Researcher: The target is an SGNH hydrolase-type esterase domain-containing protein from a Bacteroidota bacterium: MKALFIGDSITEGFDLEKFFPGKGYVNHGISGYSSEELLDAMHKGWFASAPEMVFLCIGTNDLARDYDEADTLDTIRRLLVKIREHAPDNSMIYLTSLFPARHNPPRPNPVIRQLNSRLHELAVQENAAYLHLHPFFTDENGQLKREFTDDGLHLNEHSYAVWAELVKQLINF

The starting design is a 66-residue minibinder: MRKRRILLQELIEIALGIYELKKMIRESGDGEDKEELEEMLEELKEMYREVKREIEEVMREEERRR

The predicted pose of the binder on its target:
């Protein structure tokens, strides 16, 4: 089965060939993108592989830019609609929770958790699956685990290995 | 579509549970709890296979209707 990953720099950093060698999975993570920028950039060509699995993780840059939560949710809803329009009819669409941050004032963890709760509801509304990875990356203080990041936002190699293991069962379907 | 999403959500929960249980087994060492945890892991794997079969059946039904 073919997988397509869509998002920002956190998605872009996921070295799919390293963790799923020879699978030909596609990474359309774009550094710095907000949900609106992603919506504007996405087009049919991104789906040329006819992916049976599509993973979306977006919104952390919307928070950093202090965008209105309702606007961000509506844009992500439109992203899910656009994915369904371009992906095969039988594709499995996953809306991935935002990861926690560590000592990152523009991205307060209580706000991240609030947005994740709304993303869960949105996934149900739009008939997508909700992939709640957030707890596996969060320490006892509600922050991104110290060993998972060097700058408090971006995931390091160790944390991508955890992400890969968490989704391995879904991808090896 | 709605039935497939519900099953997919169940599959996600089982897959995440398998990850957690494997981690617990690795961390438990040789204690009595390890055997119980391994039995639970085999039960989750069986549930995974059953939900996977249900998803495959739903997908075949969806293709026949198109």
């Amino acid at each position: 089965m073919k997988a397509l990953f869509i998002g920002d720099s956190i998605t872009e950093g996921f070295d799919l060939e390293k963790f799923f060698p020879g699978k030909g999975y596609v990474n359309h993570g774009i550094s710095g993108y907000s949900s609106e920028e992603l919506l504007d950039a996405m087009h049919k060509g991104w789906f040329a592989s006819a992916p049976e699995m599509v993973f979306l993780c977006i919104g952390t840059n919307d928070l950093a830019r202090d965008y209105d939560e309702a606007d961000t949710l509506d844009t992500i809803r439109r992203l899910l609609v656009k994915i369904r329009e371009h992906a095969p009819d039988n594709s499995m669409i996953y809306l991935t929770s935002l990861f926690p941050a560590r000592h990152n004032p523009p991205r307060p963890n209580p706000v991240i958790r609030q947005l994740n709760s709304r993303l869960h509801e949105l996934a149900v509304q739009e008939n997508a699956a909700y992939l709640h990875l957030h707890p596996f990356f969060t320490d006892e203080n509600g922050q991104l685990k110290r060993e998972f990041t060097d700058d408090g936002l971006h995931l390091n190699e160790h944390s991508y290995a955890v992400w890969a293991e968490l989704v391995k069962q879904l991808i090896n379907f | 579509m709605r039935k497939r999403r519900i099953l997919l959500q169940e599959l996600i929960e089982i897959a995440l549970g398998i990850y957690e249980l494997k981690k617990m087994i690795r961390e438990s060492g040789d204690g009595e709890d390890k055997e119980e945890l391994e039995e639970m892991l085999e039960e989750l794997k069986e549930m995974y296979r059953e939900v996977k079969r249900e998803i495959e059946e739903v997908m075949r039904e969806e293709e026949r209707r198109r």

How does it sit?

Modeller: All structures and binding outcomes here are computed predictions, not measurements. The binder's first helix lays L8, L11, I12, L16 and Y19 along a largely hydrophobic target surface that includes M92, Y94, F136, L166 and L170. Binder R4, R5 and Q9 add hydrogen bonds. Its second helix reaches target M92, Q169 and F173.

Researcher: With that as the working design, how is binding affected by the swaps L8I/I12Y?

Modeller: Very negatively, in the prediction. Binder L8 and I12 originally share target Y94, and the variant has no reliable placement. Branching near the backbone at 8 or ring bulk at 12 could spoil the fit, but this step cannot separate them.

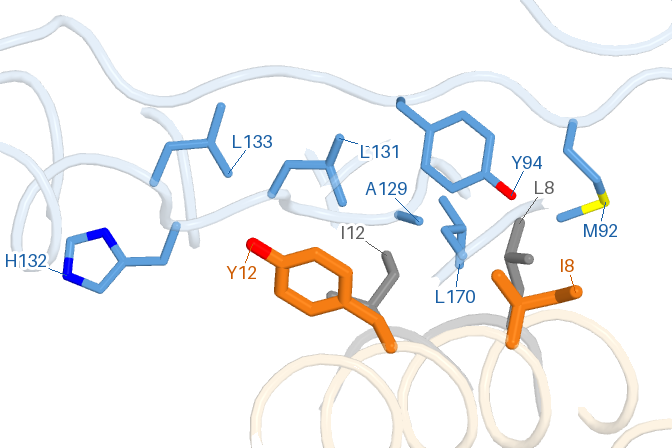
L8I/I12Y near target M92, Y94 and L170, with old side chains gray, new ones orange and target residues blue. Dashes in these pictures mark polar contacts in a single prediction; some don't hold up in repeat predictions, and the text doesn't count them.

Researcher: Does S28N weaken binding?

Modeller: No, predicted binding looks unaffected. Neither residue makes a lasting target contact from this binder loop, which probably explains the tolerance. We keep serine.

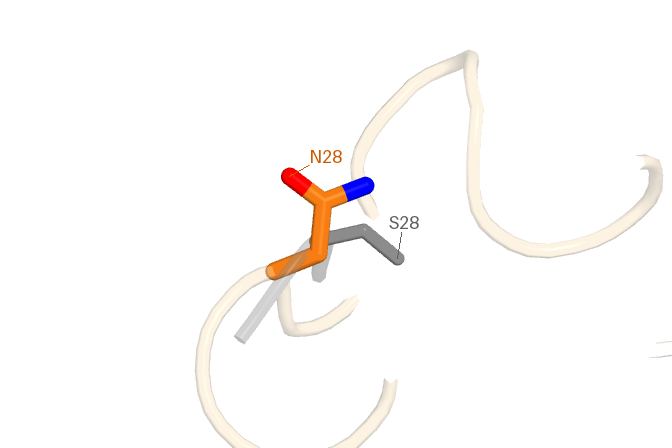
S28N, with no target residue close enough to draw.

Researcher: How does K52R/R66H bind compared with the working design?

Modeller: More weakly, the model says. Arginine at 52 keeps lysine's contact with target F173, while histidine at 66 loses a faint touch on target D89. Giving up positive charge near that aspartate may hurt, though neither swap is tested alone.

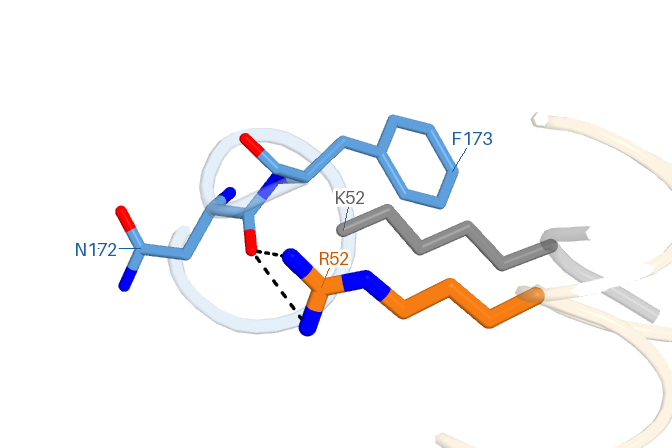
K52R beside target N172 and F173.

Researcher: What does L8D/L11F do to the favourability of binding?

Modeller: It is predicted to fall sharply. Aspartate at 8 keeps target M92 but loses Y94 and A129, and phenylalanine at 11 keeps target L170 but loses F173. A charge on a hydrophobic patch is a plausible cause, though the larger ring may contribute.

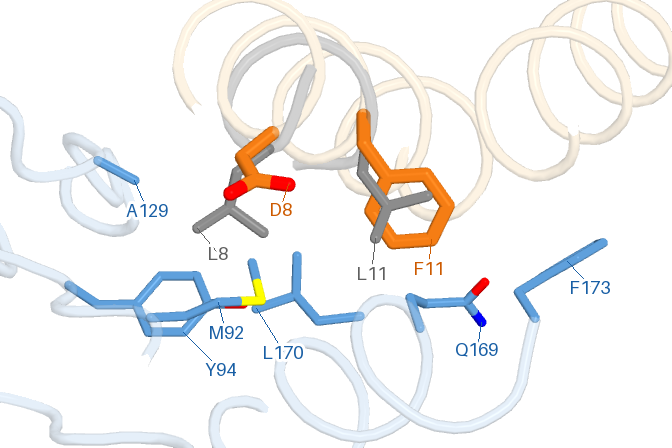
L8D/L11F near target M92, Y94, L170 and F173.

Researcher: Is R4K/K52R worse at binding?

Modeller: No, they're comparable in the prediction. Binder R4 hydrogen-bonds to the target backbone at D89, N90 and S91, whereas lysine reaches only N90. Arginine at 52 adds a bond to the backbone of target N172, so loss and gain may offset. Neither swap is kept.

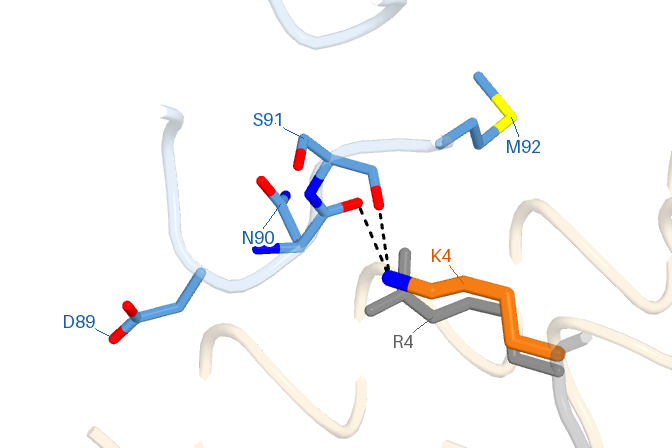
R4K beside target D89, N90 and S91.

Researcher: Would it bind better or worse after K22S/R26N?

Modeller: Worse, as modelled. Binder K22 only grazes target Q169, serine loses even that, and position 26 has no stable contact either way. Such small changes explain little, although both swaps remove positive charge and are less favourable in a helix.

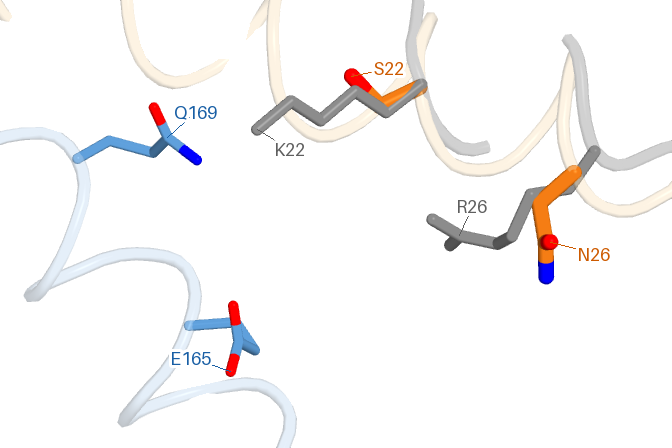
K22S/R26N near target E165 and Q169.

Researcher: How is binding affected by Q9I?

Modeller: The predicted effect is strongly negative. Binder Q9 rests against target Y130 and hydrogen-bonds to its backbone. Isoleucine's side chain cannot make that bond, and the model finds no convincing pose. I infer that the amide helps locate the helix.

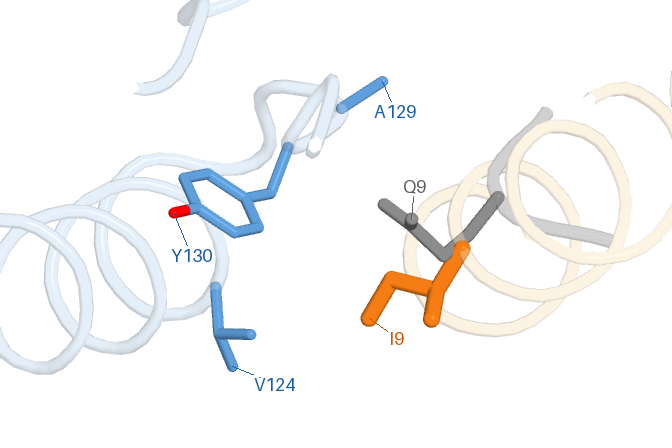
Q9I beside target V124, A129 and Y130.

Researcher: Does L16M/Y19Q weaken binding?

Modeller: Yes, greatly, according to the model. Binder L16 and Y19 together cover target F136 and L166, and the variant no longer docks with any certainty. A flexible methionine and polar glutamine may cover that patch poorly, but their separate effects are unknown.

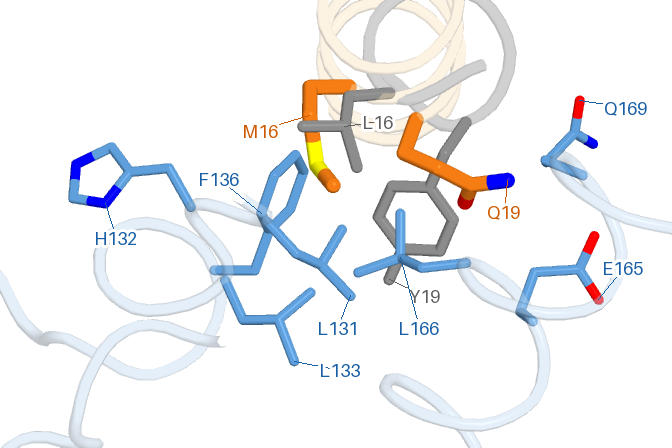
L16M/Y19Q near target F136, E165 and L166.

Researcher: How does L11S/I55K compare with the working design?

Modeller: It is expected to bind more weakly. Binder L11 touches target L170 and F173, and binder I55 also meets F173. Both polar replacements lose these contacts. Binder Y48 shifts onto F173, apparently without making up for the lost hydrophobic cover.

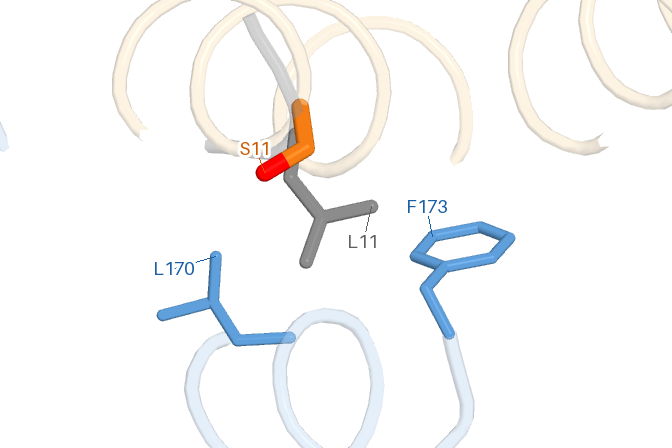
L11S beside target L170 and F173.

Researcher: What happens to the favourability of binding with M1I/R5K?

Modeller: It drops steeply in the prediction. Isoleucine at 1 loses methionine's light touches on target D89 and N127. Binder R5 lies against target V124, N127 and A128 and hydrogen-bonds to N127. Lysine bonds to the V124 backbone instead and nestles only against N127. Arginine's broad tip may fit better, though either swap could be responsible.

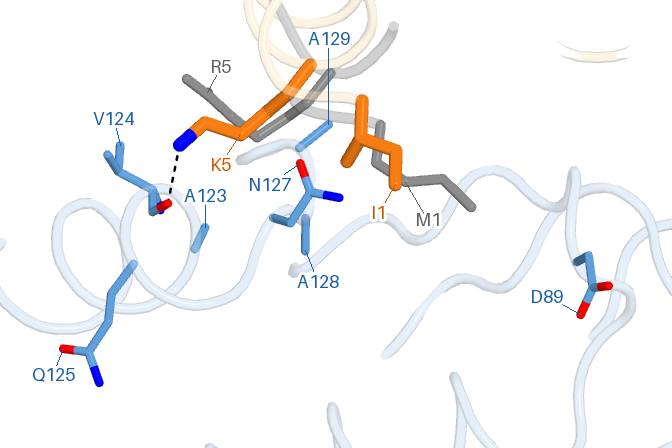
M1I/R5K near target D89, V124, N127 and A128.

Researcher: Is I12Y alone worse at binding?

Modeller: Yes, far worse, the model predicts. Binder I12 sits against target Y94 and L170, and tyrosine there again leaves no dependable pose, probably because it is too bulky. This swap alone could account for the L8I/I12Y result, leaving L8I unjudged.

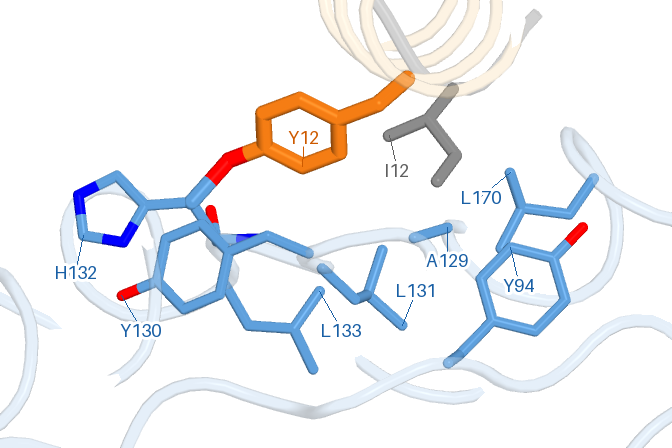
I12Y among target Y94, L131 and L170.

Researcher: Would it bind better or worse after M1S/M59Q?

Modeller: Better, by prediction, and this becomes the working design. Serine at 1 replaces a glancing contact with a hydrogen bond from its backbone to target N127. Glutamine at 59 leaves target M92 and just brushes N90. Elsewhere, binder K22 now bonds to target Q169 and binder Y48 to the backbone of target L170, while binder L11 loses target L170 and F173, and binder L16 loses target L166. The binder seems to settle differently, and neither swap can claim the credit.

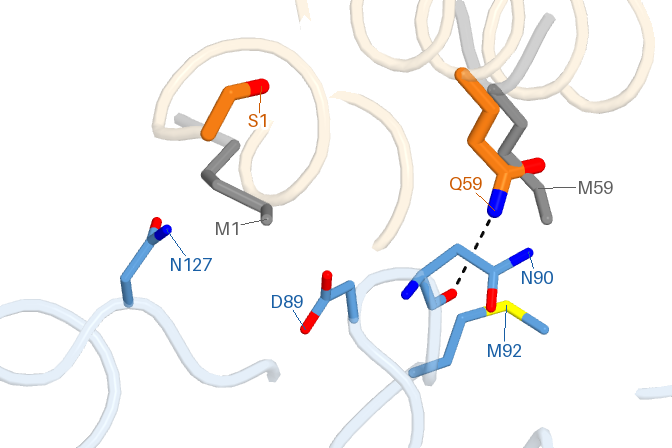
M1S/M59Q near target N90, M92 and N127.

Researcher: How is binding affected by R2Q/L16Y?

Modeller: Negatively, as computed. Position 2 hardly meets the target either way. Tyrosine at 16 keeps leucine's contact with target F136 and adds a bond to the backbone of target H132. However, the recently gained bonds from binder K22 and Y48 to target Q169 and L170 disappear. The larger ring may displace the helix, though R2Q could also matter.

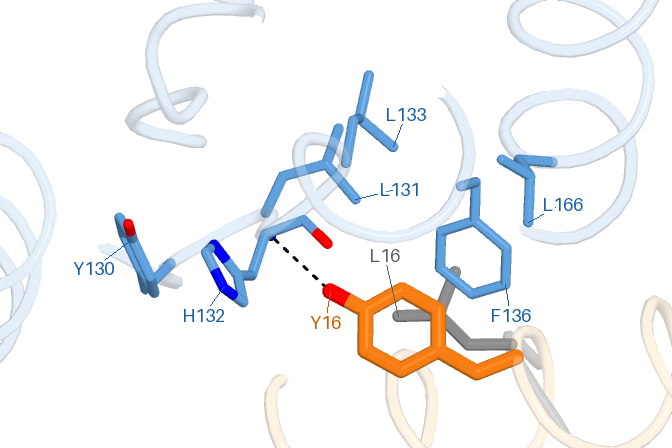
L16Y near target H132, F136 and L166.

Researcher: Does K22N weaken binding?

Modeller: Yes, the predicted loss is large. Binder K22 lies along target Q169 and hydrogen-bonds to it, while asparagine scarcely reaches it. Binder Y48 also loses its close fit against target L170 and N172. Lysine's length and perhaps its charge seem important, consistent with the earlier K22S/R26N result.

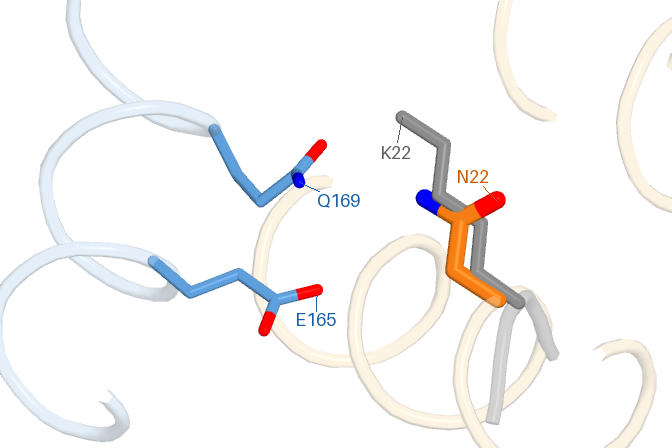
K22N near target E165 and Q169.

Researcher: How does I18K bind compared with the working design?

Modeller: More tightly, in the model, so we carry it forward. Isoleucine merely leans on target Q169. Lysine keeps that contact and adds a hydrogen bond to its backbone, and binder I12 gains target L131. Backbone carbonyls near a helix's end often have room for another donor, which may be why lysine suits this spot.

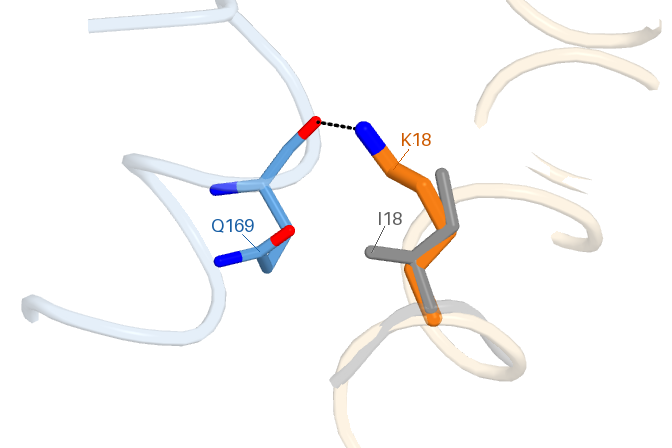
I18K beside target Q169.

Researcher: What does L8M/K52S do to the favourability of binding?

Modeller: It is essentially unchanged in the prediction. Methionine at 8 keeps leucine's contacts with target M92, Y94 and A129, and serine at 52 gives up only a marginal touch on target N172. The working design stays.

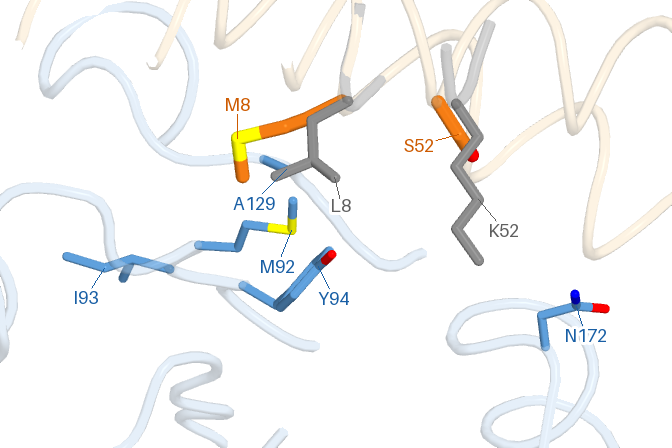
L8M/K52S near target M92, Y94, A129 and N172.

Researcher: Is L8M/E42R worse at binding?

Modeller: No, they're predicted to be comparable, and neither swap is kept. Methionine again preserves the contacts at 8, while position 42 stays clear of the target with either charge. Binder E63 gains a bond to target N90 without evident benefit.

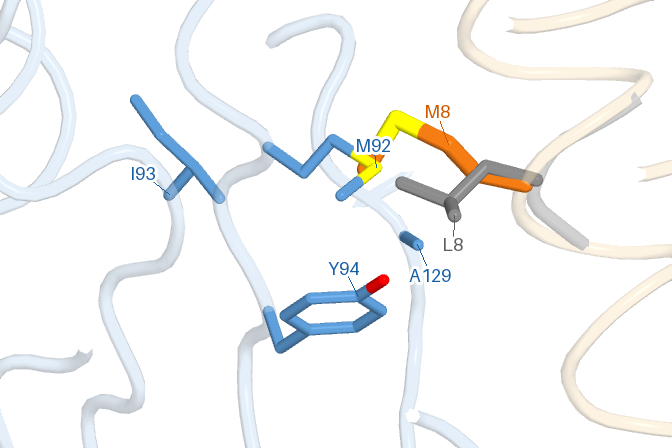
L8M beside target M92, Y94 and A129.

Researcher: Which design is best overall?

Modeller: The one carrying M1S/I18K/M59Q, predicted to bind better than the start: SRKRRILLQELIEIALGKYELKKMIRESGDGEDKEELEEMLEELKEMYREVKREIEEVQREEERRR

Its modelled interface is confident and includes a salt bridge from binder R66 to target D89. Binder R4 and K23 do sit near like charges, target R84 and K145 respectively.

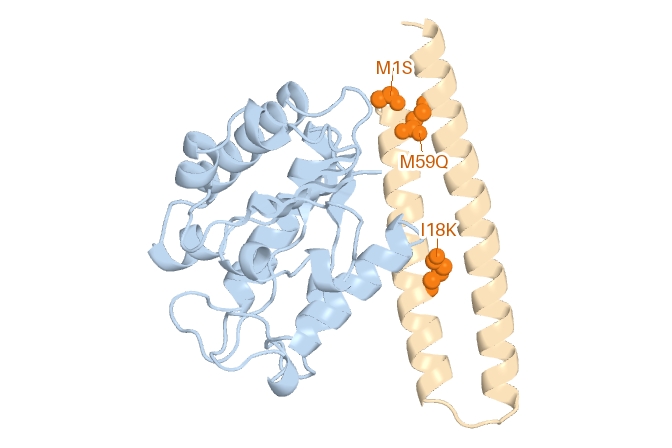
The final complex, with the target pale blue, the binder pale orange and side chains changed from the start as orange spheres.

Researcher: What does this target want from a binder?

Modeller: The predictions favor a helix with a well-fitted hydrophobic face. That means leucine or methionine at binder position 8 for target M92, Y94 and A129, isoleucine at 12 for target Y94, L131 and L170, and leucine at 16 with tyrosine at 19 around target F136.

They also favor hydrogen bonds around that face: binder Q9 to the backbone of target Y130, lysines at 18 and 22 to target Q169, and binder Y48 to the backbone of target L170 and N172. At the helix's start, they support keeping binder R5 and a basic residue at 4, with S1 and Q59 taken as a pair.

The clearest things to avoid are isoleucine at 9, tyrosine at 12 and asparagine at 22, each costly alone in the predictions. Paired swaps also caution against putting charged or polar side chains at 8, 11, 19 or 55, or a bulky ring at 16. Binder positions 28 and 42, away from the target, appear more forgiving.